# Changing an antibody Fv against a DUF736 protein

The target is a DUF736 domain-containing protein from Pseudomonadota.

Target sequence: MKIGQIVKTANGFEGTLHTLTVKASLQLVPTESDNEKAPGFRVMADGIEIGAAWEKTSKADKPYLSVKLDDPAFPAPVYAVASVPADGEASDLRFERQKKKKED

Starting antibody Fv, with each chain numbered sequentially: VH: QVQLVQSGAEVKKPGSSVKVSCKASGGSFSDHAYHWVRQAPGQGLEWIGRILPIYGTTNYNQKFKGRATITADKSTSTAYMELSSLRSEDTAVYYCARGASNVIRLLKYWGQGTLVTVSS VL: QIQLTQSPSSLSASVGDRVTITCSASSSVTFIYWYQQKPGKAPKAWIYYDYVLRSGVPSRFSGSGSGTDYTLTISSLQPEDFATYYCQQSDGGSSTFGGGTKVEIK

Predicted starting complex, target first:
């Protein structure tokens, strides 16, 4: 399910988040860290940091962004993926449903 | 503290093959891309290819397709590059490099390099 | 395959000079990565995602650009900046390096 889209800009990626209840401008801003587990991007929604993104490689050897959106107002984190867009192209930001973990 | 340690220098005759090893330590092995890059004396860097061991997926510079074979052994945390039908212009230092977890196309960690000399 | 052309191939400059290295791609690329290599050593990752400095890289280094044209700039050249600099791209399933720019201190 598409919940937005992103494009490459000079400062990372820009895009939109558009769900039934949320409309926002997104910015994915590259970050620096020696910690290999740290995200490569911060995700800003209308100037507010709401998440992070990691660049990953698919089984087909294609780069994609794994996006986690987690605002204190959200009841749970929202996970999404997008192919890494080439300059001048847009990629769909697609909602990724997470399997529930068993609770014991 | 990620380290990539390569096999030692080799002298080869034209028409033979060479297989260079790259043992990784200090982190997980299978979920990172391992790249091979060579540098002829006084020349620039030339990308040969990469492997992502978790899937076994490889990608090669078209120039080396048919001559280069990149493999990985998860049990020993070792990547390999084999180059066949060697010529004098294959004389170079061969580097292995590991991608970064969070910047997957950045060659963040490099081996010490392996000199391969091809001469008759 | 996307070709990267670096310019100049070599340069000499004085300590304190501003140095600019260019990297031109044959077609648009998503990101450029920069590497520093000193003689006899493996390359070091230097700048990634066009402009992000790797930890430990002095702030006198900067990267910029988009599409096909990218630059690495040293705002005030220091003696330790003597090295060869390479750009790299990784679009389209294969990677390529520029030809390198050797920076020599006068």
């Amino acid at each position: 399910m598409k919940i937005g889209q992103i494009v490459k800009t000079a400062n990372g990626f820009e895009g939109t988040l558009h769900t039934l209840t949320v409309k926002a401008s997104l910015q994915l801003v590259p970050t620096e860290s020696d910690n290999e587990k740290a995200p490569g991007f911060r995700v800003m929604a209308d100037g507010i940091e709401i998440g992070a993104a990691w660049e990953k490689t698919s089984k087909a050897d294609k780069p994609y962004l794994s996006v986690k959106l987690d605002d204190p107002a959200f009841p749970a984190p929202v996970y999404a993926v997008a192919s890494v867009p080439a300059d001048g192209e847009a990629s769909d930001l697609r909602f990724e449903r997470q399997k529930k973990k068993k609770e014991d | 503290q990620v380290q990539l340690v390569q096999s030692g220098a080799e002298v080869k005759k034209p028409g033979s093959s060479v297989k260079v090893s790259c043992k990784a330590s200090g982190g997980s092995f299978s979920d990172h891309a391992y790249h091979w890059v060579r540098q002829a004396p006084g020349q620039g860097l030339e990308w040969i290819g990469r492997i992502l061991p978790i899937y076994g997926t490889t990608n090669y510079n078209q120039k080396f397709k048919g001559r280069a074979t990149i493999t990985a052994d998860k049990s020993t945390s070792t990547a390999y590059m084999e180059l066949s039908s060697l010529r004098s212009e294959d004389t170079a230092v061969y580097y292995c490099a590991r991608g970064a977890s969070n910047v997957i196309r950045l060659l963040k960690y490099w081996g010490q390099g392996t000199l391969v000399t091809v001469s008759s | 395959q996307i070709q990267l052309t670096q310019s100049p191939s070599s340069l000499s400059a004085s300590v304190g000079d501003r140095v600019t290295i260019t990297c031109s791609a044959s077609s648009s690329v998503t990101f450029i990565y920069w590497y520093q290599q000193k003689p006899g050593k493996a390359p070091k990752a230097w700048i990634y995602y066009d402009y992000v400095l790797r930890s430990g890289v002095p702030s006198r280094f900067s990267g910029s650009g988009s599409g096909t044209d990218y630059t690495l700039t040293i705002s005030s050249l220091q003696p330790e900046d003597f090295a060869t600099y390479y750009c790299q791209q990784s679009d389209g399933g294969s990677s390529t390096f520029g030809g390198g720019t050797k920076v020599e201190i006068k």

Every structure and effect on binding below is a prediction from a model, plausible perhaps, but never measured.

1. What does heavy Asn102→Pro do in CDR-H3? It is predicted to destabilize the complex severely. In the starting design, this asparagine rests against target Glu36 and hydrogen-bonds to the backbone of target Ala38. With proline, the antibody cannot be placed reliably, so the cause is an inference: a ring that restricts the backbone and removes its amide hydrogen may not fit this point in the loop. The starting design remains the template, the best design so far and the base for the next step.

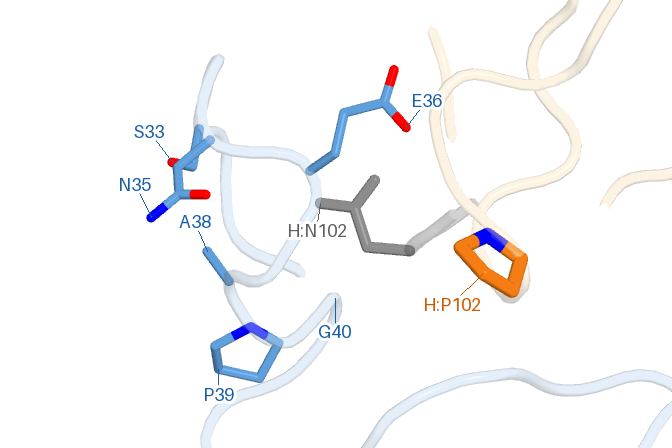
Heavy Asn102→Pro laid onto the earlier pose near target Asn35, Glu36 and Ala38, with the old side chain gray, the new one orange and target residues blue. Dashes in these pictures mark polar contacts in a single prediction; only those that persist from model to model count as bonds in the text.

2. How does light Asp50→Thr fare in CDR-L2? The modelled interface improves, and this variant becomes the template. The aspartate forms a salt bridge with target Lys8, whereas threonine has no lasting contact with the target. The gains appear elsewhere: heavy Arg105 pairs with target Glu55, heavy Asn102 hydrogen-bonds to the backbone of target Asn35, and light Ser28 hydrogen-bonds to target Asp87. Removing a negative charge may help the antibody settle against a site rich in acidic residues, even at the cost of a salt bridge.

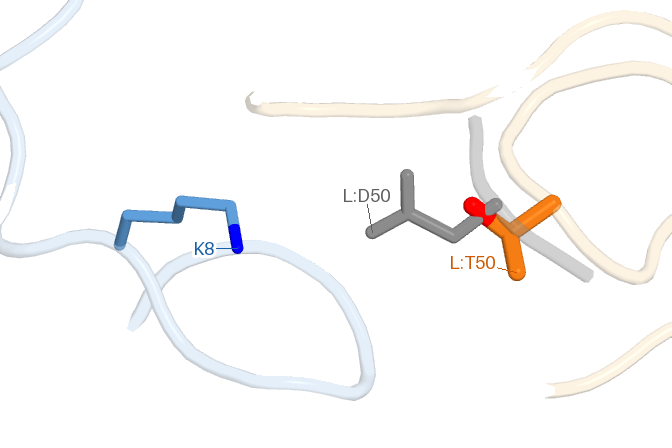
Light Asp50→Thr beside target Lys8.

3. What happens when heavy Asn102→Lys is paired with light Thr30→Asp in CDR-L1? The calculation strongly disfavors the pair. In the template, heavy Asn102 hydrogen-bonds to the backbone of target Asn35 and Ala38, while light Thr30 lies against target Lys8 and Phe13. The variant has no dependable binding arrangement from which to read new contacts. Both changes put a charge where there was none, and this step alone cannot separate their effects.

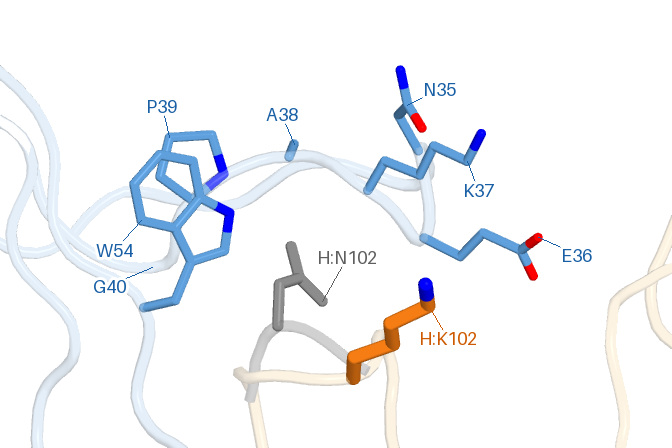
Heavy Asn102→Lys with target residues Asn35 through Gly40 and Trp54.

4. What comes of light Tyr49→Leu in CDR-L2? Predicted binding is about the same, so the template stays. The tyrosine covers target Pro30, Gly40 and Phe41, and leucine still reaches the proline and the phenylalanine. Meanwhile, heavy Asn102 trades contacts with target Asn35 and Glu36 for ones with target Gly40 and Glu55. An aliphatic side chain seems able to cover this nonpolar patch about as well as an aromatic ring.

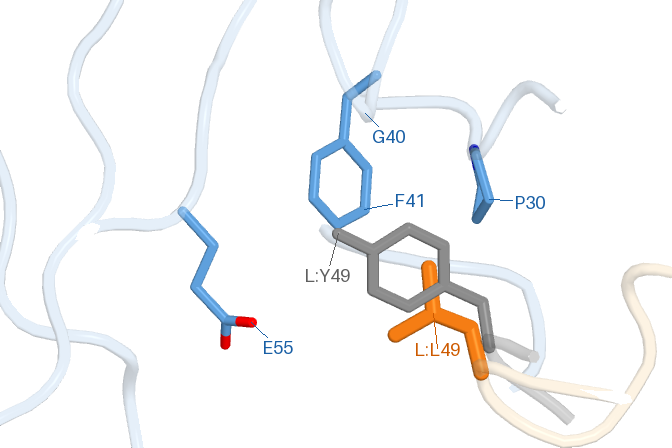
Light Tyr49→Leu among target Pro30, Gly40, Phe41 and Glu55.

5. How does the complex respond to light Leu53→Phe, further along CDR-L2? Its computed stability hardly moves, and the change is not kept. Both side chains only graze target Glu32, so the larger ring finds little to cover. Elsewhere, heavy Arg105 gains packing against target Glu55, while light Tyr48 loses a hydrogen bond to the backbone of target Thr31.

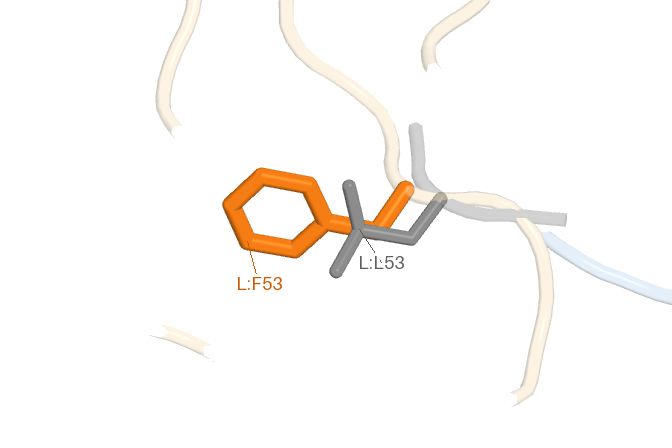
Light Leu53→Phe, with no target residue near enough to draw.

6. What about heavy Tyr55→Glu in CDR-H2 together with light Tyr51→Asn in CDR-L2? This variant is expected to be a much weaker binder. In the template, heavy Tyr55 lies against target Ser58 and Lys59. Light Tyr51 touches target Asn11 and Pro30 and hydrogen-bonds to the backbone of the former. With both rings replaced by smaller polar groups, no convincing pose emerges. Lost packing is a plausible cause, but either site could be responsible.

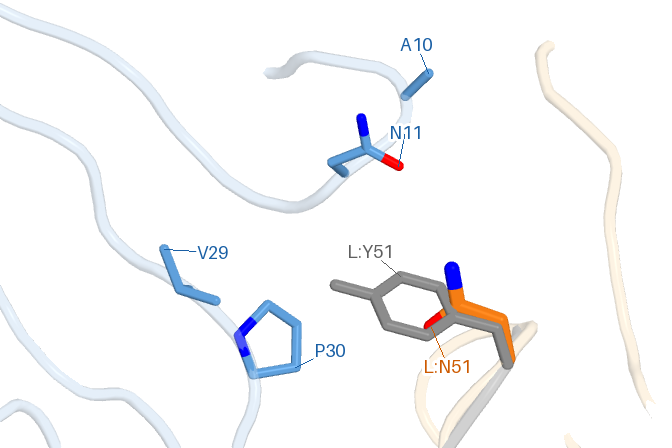
Light Tyr51→Asn laid onto the earlier pose near target Ala10, Asn11, Val29 and Pro30.

7. Where do heavy Ser101→Phe in CDR-H3 and light Tyr51→Ala lead? The calculation has no clear preference, and the template stands. Phenylalanine gives up the serine's hydrogen bond to target Glu36 but spreads across target Glu36, Lys37 and Trp54. Alanine is too short to maintain the tyrosine's contacts with target Asn11 and Pro30. A gain may offset a loss, or both changes may matter little. In this combination, at least, the light Tyr51 ring is dispensable.

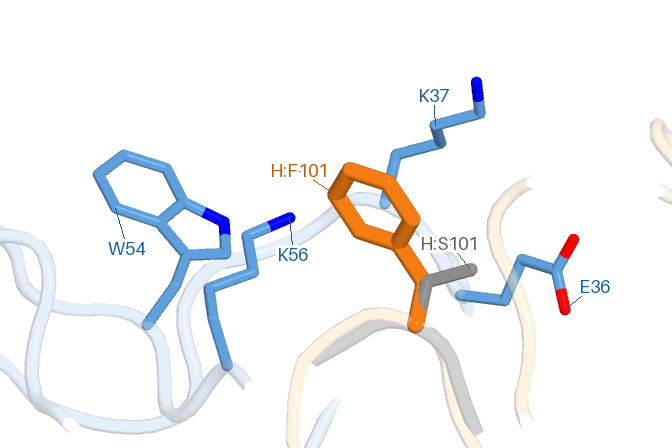
Heavy Ser101→Phe with target Glu36, Lys37, Trp54 and Lys56.

8. What is the effect of light Val29→Ile in CDR-L1? The modelled interface is about as good as before, and valine stays. Neither residue makes steady contact with the target, so the extra carbon has no obvious partner there. A few contacts elsewhere drop away, including the packing of light Ser28 against target Asp87, without an evident cost.

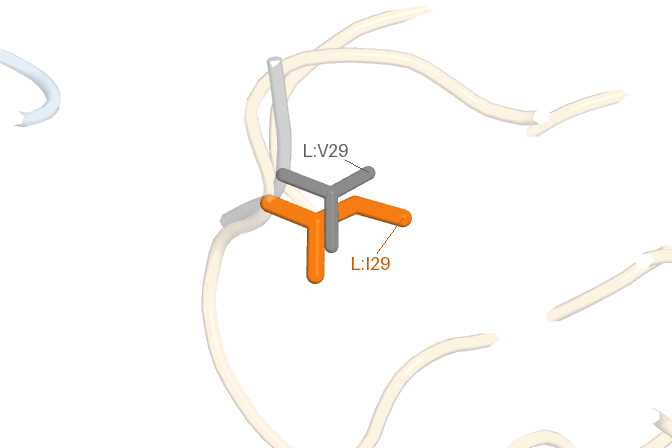
Light Val29→Ile, with no target residue within drawing distance.

9. How does heavy Ser28→Thr play out in CDR-H1? It leaves the predicted stability essentially unchanged and is not carried forward. The serine just brushes target Asp104, at the very end of that chain, and threonine holds no consistent contact. This position appears too peripheral for an added methyl group to matter.

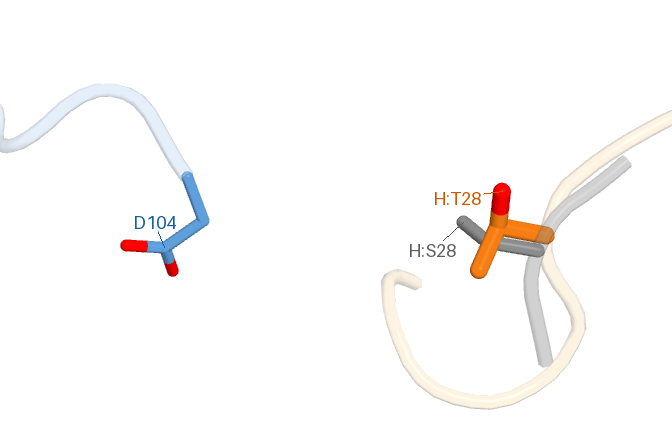
Heavy Ser28→Thr near target Asp104.

10. What follows from heavy Asn102→Tyr in CDR-H3? The variant is expected to bind about as well as the template, which is retained. Tyrosine leaves the asparagine's contacts with target Asn35, Glu36 and Ala38 and leans on target Lys56 instead. Its neighbors adjust: heavy Lys108 gains a salt bridge with target Glu32, while heavy Ser101 loses its hydrogen bond to target Glu36. The asparagine's hydrogen bonds therefore look replaceable, which supports a backbone explanation for the proline result in step 1.

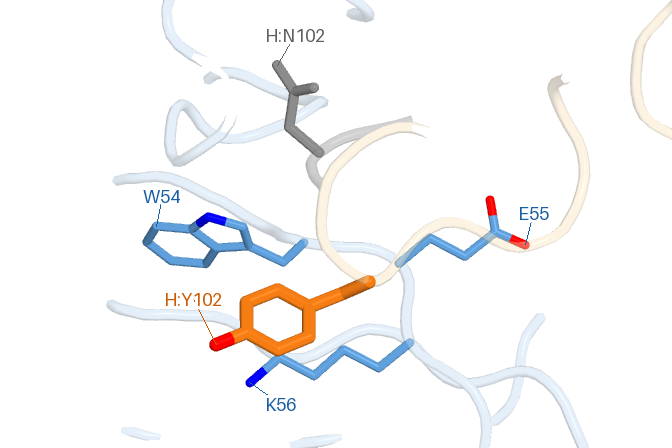
Heavy Asn102→Tyr near target Trp54, Glu55 and Lys56, with the old binder laid onto the new pose.

11. What does light Thr30→Asp do on its own? It is neither favored nor disfavored by the calculation, and threonine remains. Aspartate keeps the packing against target Lys8 and hydrogen-bonds to it through its own backbone, but no longer touches target Phe13. Since this change is tolerated alone, the large predicted loss in step 3 points to heavy Asn102→Lys, either by itself or in combination.

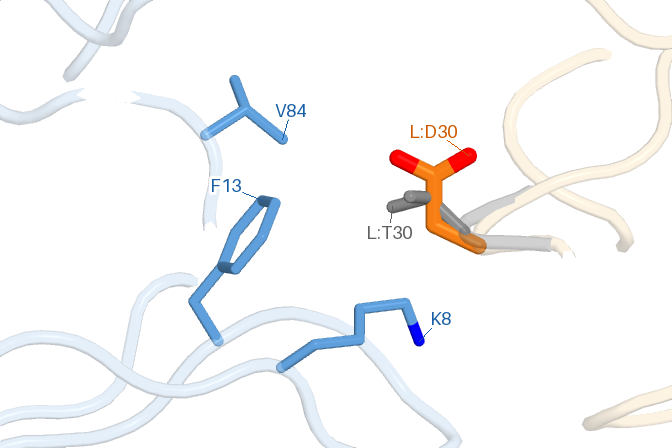
Light Thr30→Asp with target Lys8, Phe13 and Val84.

12. How do heavy Tyr55→Asp in CDR-H2 and heavy Lys108→Arg in CDR-H3 fare together? The modelled interface deteriorates sharply. In the template, the tyrosine meets target Ser58 and Lys59, and the lysine hydrogen-bonds to the backbone of target Asp34. The variant's placement is too uncertain to show what replaces these contacts. Arginine preserves a positive charge, whereas aspartate swaps a broad ring for a short acid, making it the likelier culprit, though the pair does not prove it.

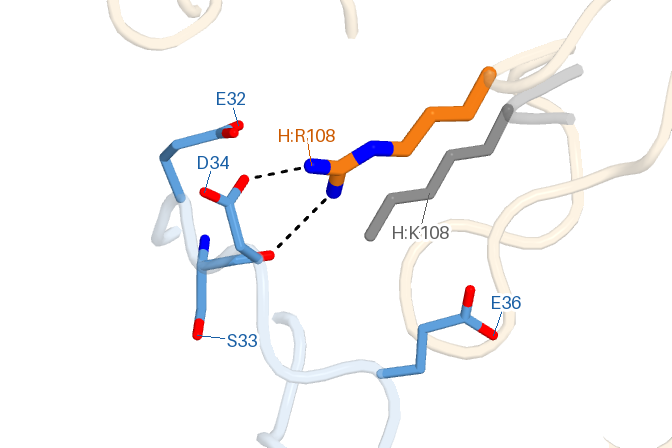
Heavy Lys108→Arg near target Glu32, Ser33, Asp34 and Glu36.

13. What does heavy Tyr55→Glu do on its own? It is predicted to destabilize the complex greatly, so the tyrosine stays. An acid near target Lys59 might look like a ready salt bridge, yet the model finds no trustworthy pose. The ring's flat surface against target Ser58 and Lys59 probably matters more than charge pairing, since much of a lysine side chain is hydrocarbon. This change alone is enough to produce a loss like that in step 6.

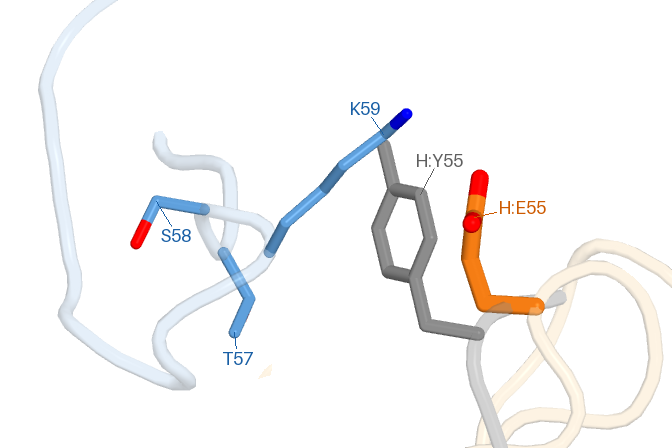
Heavy Tyr55→Glu beside target Thr57, Ser58 and Lys59.

14. What happens with light Tyr51→His in CDR-L2? Expected binding stays roughly level, and the template is unchanged. The smaller ring still touches target Asn11, but it loses the hydrogen bond to that residue's backbone and the contact with target Pro30. Together with step 7, this suggests a forgiving position. Two interface tyrosines can look similarly engaged in a model and yet differ widely in importance.

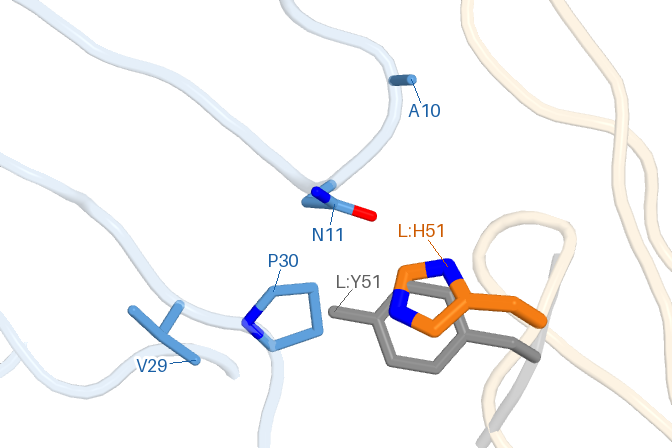
Light Tyr51→His with target Ala10, Asn11, Val29 and Pro30.

15. What comes of combining heavy Tyr55→Arg with heavy Arg98→Gly at the base of CDR-H3? A far weaker binder is expected, and neither change is kept. The pair removes both the ring that lies on target Ser58 and Lys59 and a salt bridge to target Glu36, leaving no reliable docking arrangement. Glycine may also loosen the loop. The result fits a need for tyrosine at heavy position 55, but the share of each change is unknown.

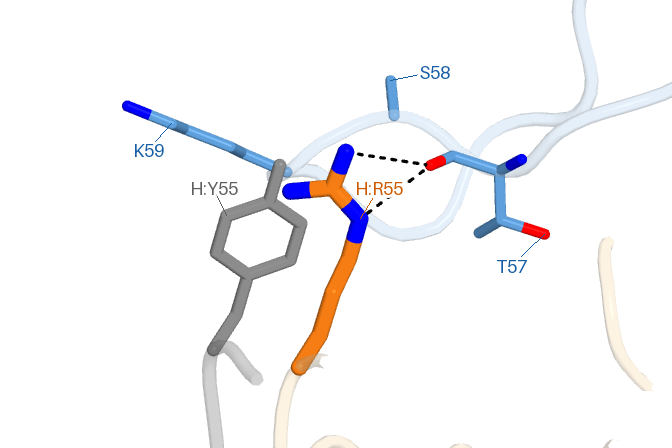
Heavy Tyr55→Arg beside target Thr57, Ser58 and Lys59.

16. How does the complex respond to heavy Ile104→Pro in CDR-H3? The calculation strongly favors it, and the variant becomes the template. Isoleucine touches target Glu55, Lys56 and Thr57, while proline touches only the glutamate, and heavy Ala100 gains packing against target Glu36. These contacts do not explain so large a gain. One possibility is that proline holds the loop in a shape suited to binding, lowering the cost of ordering it. The contrast with step 1 shows how much its effect depends on position.

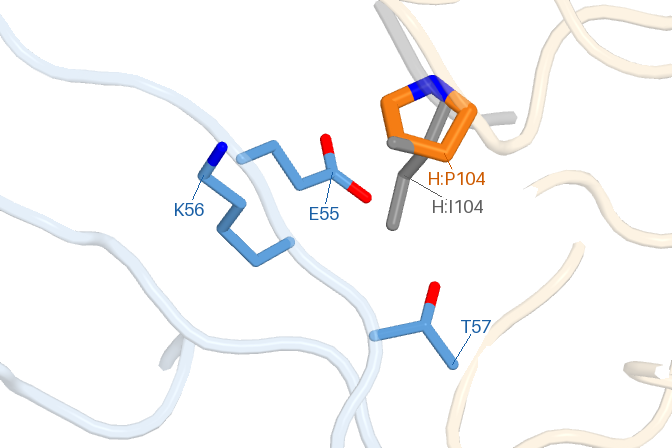
Heavy Ile104→Pro near target Glu55, Lys56 and Thr57.

17. Where do heavy Arg50→Gln in CDR-H2 and light Val29→Ile lead? The modelled interface deteriorates, so both are set aside. The arginine's salt bridge with target Asp61 becomes a hydrogen bond from neutral glutamine, and heavy Ala100 loses its contact with target Glu36. Light residue 29 only skims target Asp87 in either form. Because that change makes little difference on the earlier template in step 8, the lost charge pair is the more probable cause.

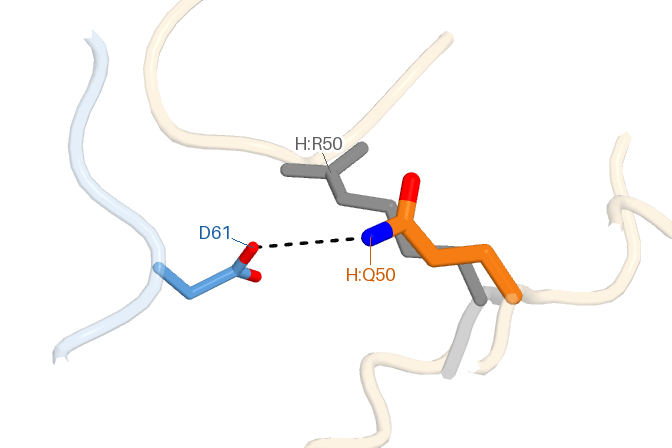
Heavy Arg50→Gln beside target Asp61.

18. What is the effect of light Tyr48→Thr in the framework along with light Ser55→Asn in CDR-L2? The pair is predicted to stabilize the complex, and both changes enter the template. Threonine gives up the tyrosine's hydrogen bond to the backbone of target Ser33. Asparagine, like the serine, touches and hydrogen-bonds to target Asp34, but it also rests on target Glu32 and bonds to it through its own backbone. Light Val52 gains packing against target Pro30 and Thr31, as does light Arg54 against target Glu32, although heavy Lys108 loses a salt bridge with target Asp34. The smaller framework residue may let CDR-L2 sit closer, but neither change is tested alone.

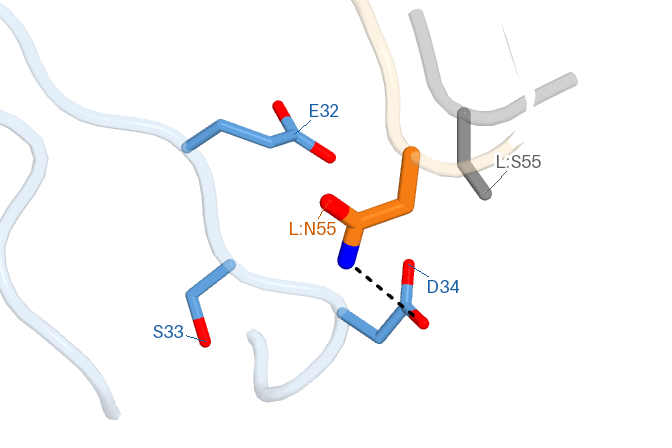
Light Ser55→Asn with target Glu32, Ser33 and Asp34.

This last template is the best design overall. It carries heavy Ile104→Pro and light Tyr48→Thr, Asp50→Thr and Ser55→Asn. Its interface is modelled with confidence, and it is expected to be a much stronger binder than the starting design.

Final sequence: VH: QVQLVQSGAEVKKPGSSVKVSCKASGGSFSDHAYHWVRQAPGQGLEWIGRILPIYGTTNYNQKFKGRATITADKSTSTAYMELSSLRSEDTAVYYCARGASNVPRLLKYWGQGTLVTVSS VL: QIQLTQSPSSLSASVGDRVTITCSASSSVTFIYWYQQKPGKAPKAWITYTYVLRNGVPSRFSGSGSGTDYTLTISSLQPEDFATYYCQQSDGGSSTFGGGTKVEIK

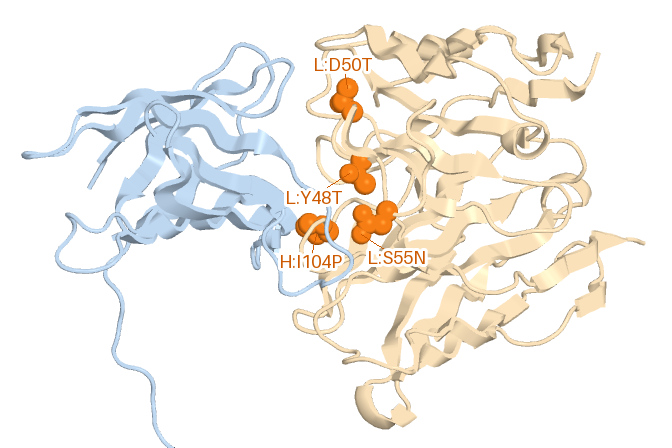
The whole final complex, with the target pale blue, the binder pale orange and the side chains that differ from the start as orange spheres.

What does this target want from a binder? The predictions favor positive side chains facing its acidic residues. Heavy Arg50 pairs with target Asp61, heavy Arg105 with target Glu55, heavy Arg98 and Lys108 with target Glu36, and light Arg54 with target Glu32. Heavy Ser101 and Tyr109 add hydrogen bonds to target Glu36. At light position 50, neutral threonine is preferred to aspartate, even with target Lys8 nearby.

They also favor the tyrosine ring at heavy position 55, against target Ser58 and Lys59, and proline at heavy position 104. On the light chain, Phe31 and Tyr49 cover the nonpolar patch formed by target Phe13, Pro30 and Phe41, with leucine an acceptable substitute for the tyrosine. Light Thr48 and Asn55 are favored as a pair beside the target loop from Glu32 to Asp34.

The calculations argue against glutamate at heavy position 55 and proline at heavy position 102. Less directly, since the evidence comes from paired changes, they warn against other charged residues at heavy position 55, lysine at heavy position 102, and removing heavy Arg50 or Arg98. Heavy position 28 and light positions 29, 30, 51 and 53 tolerate the single changes tried there, but offer no predicted gain.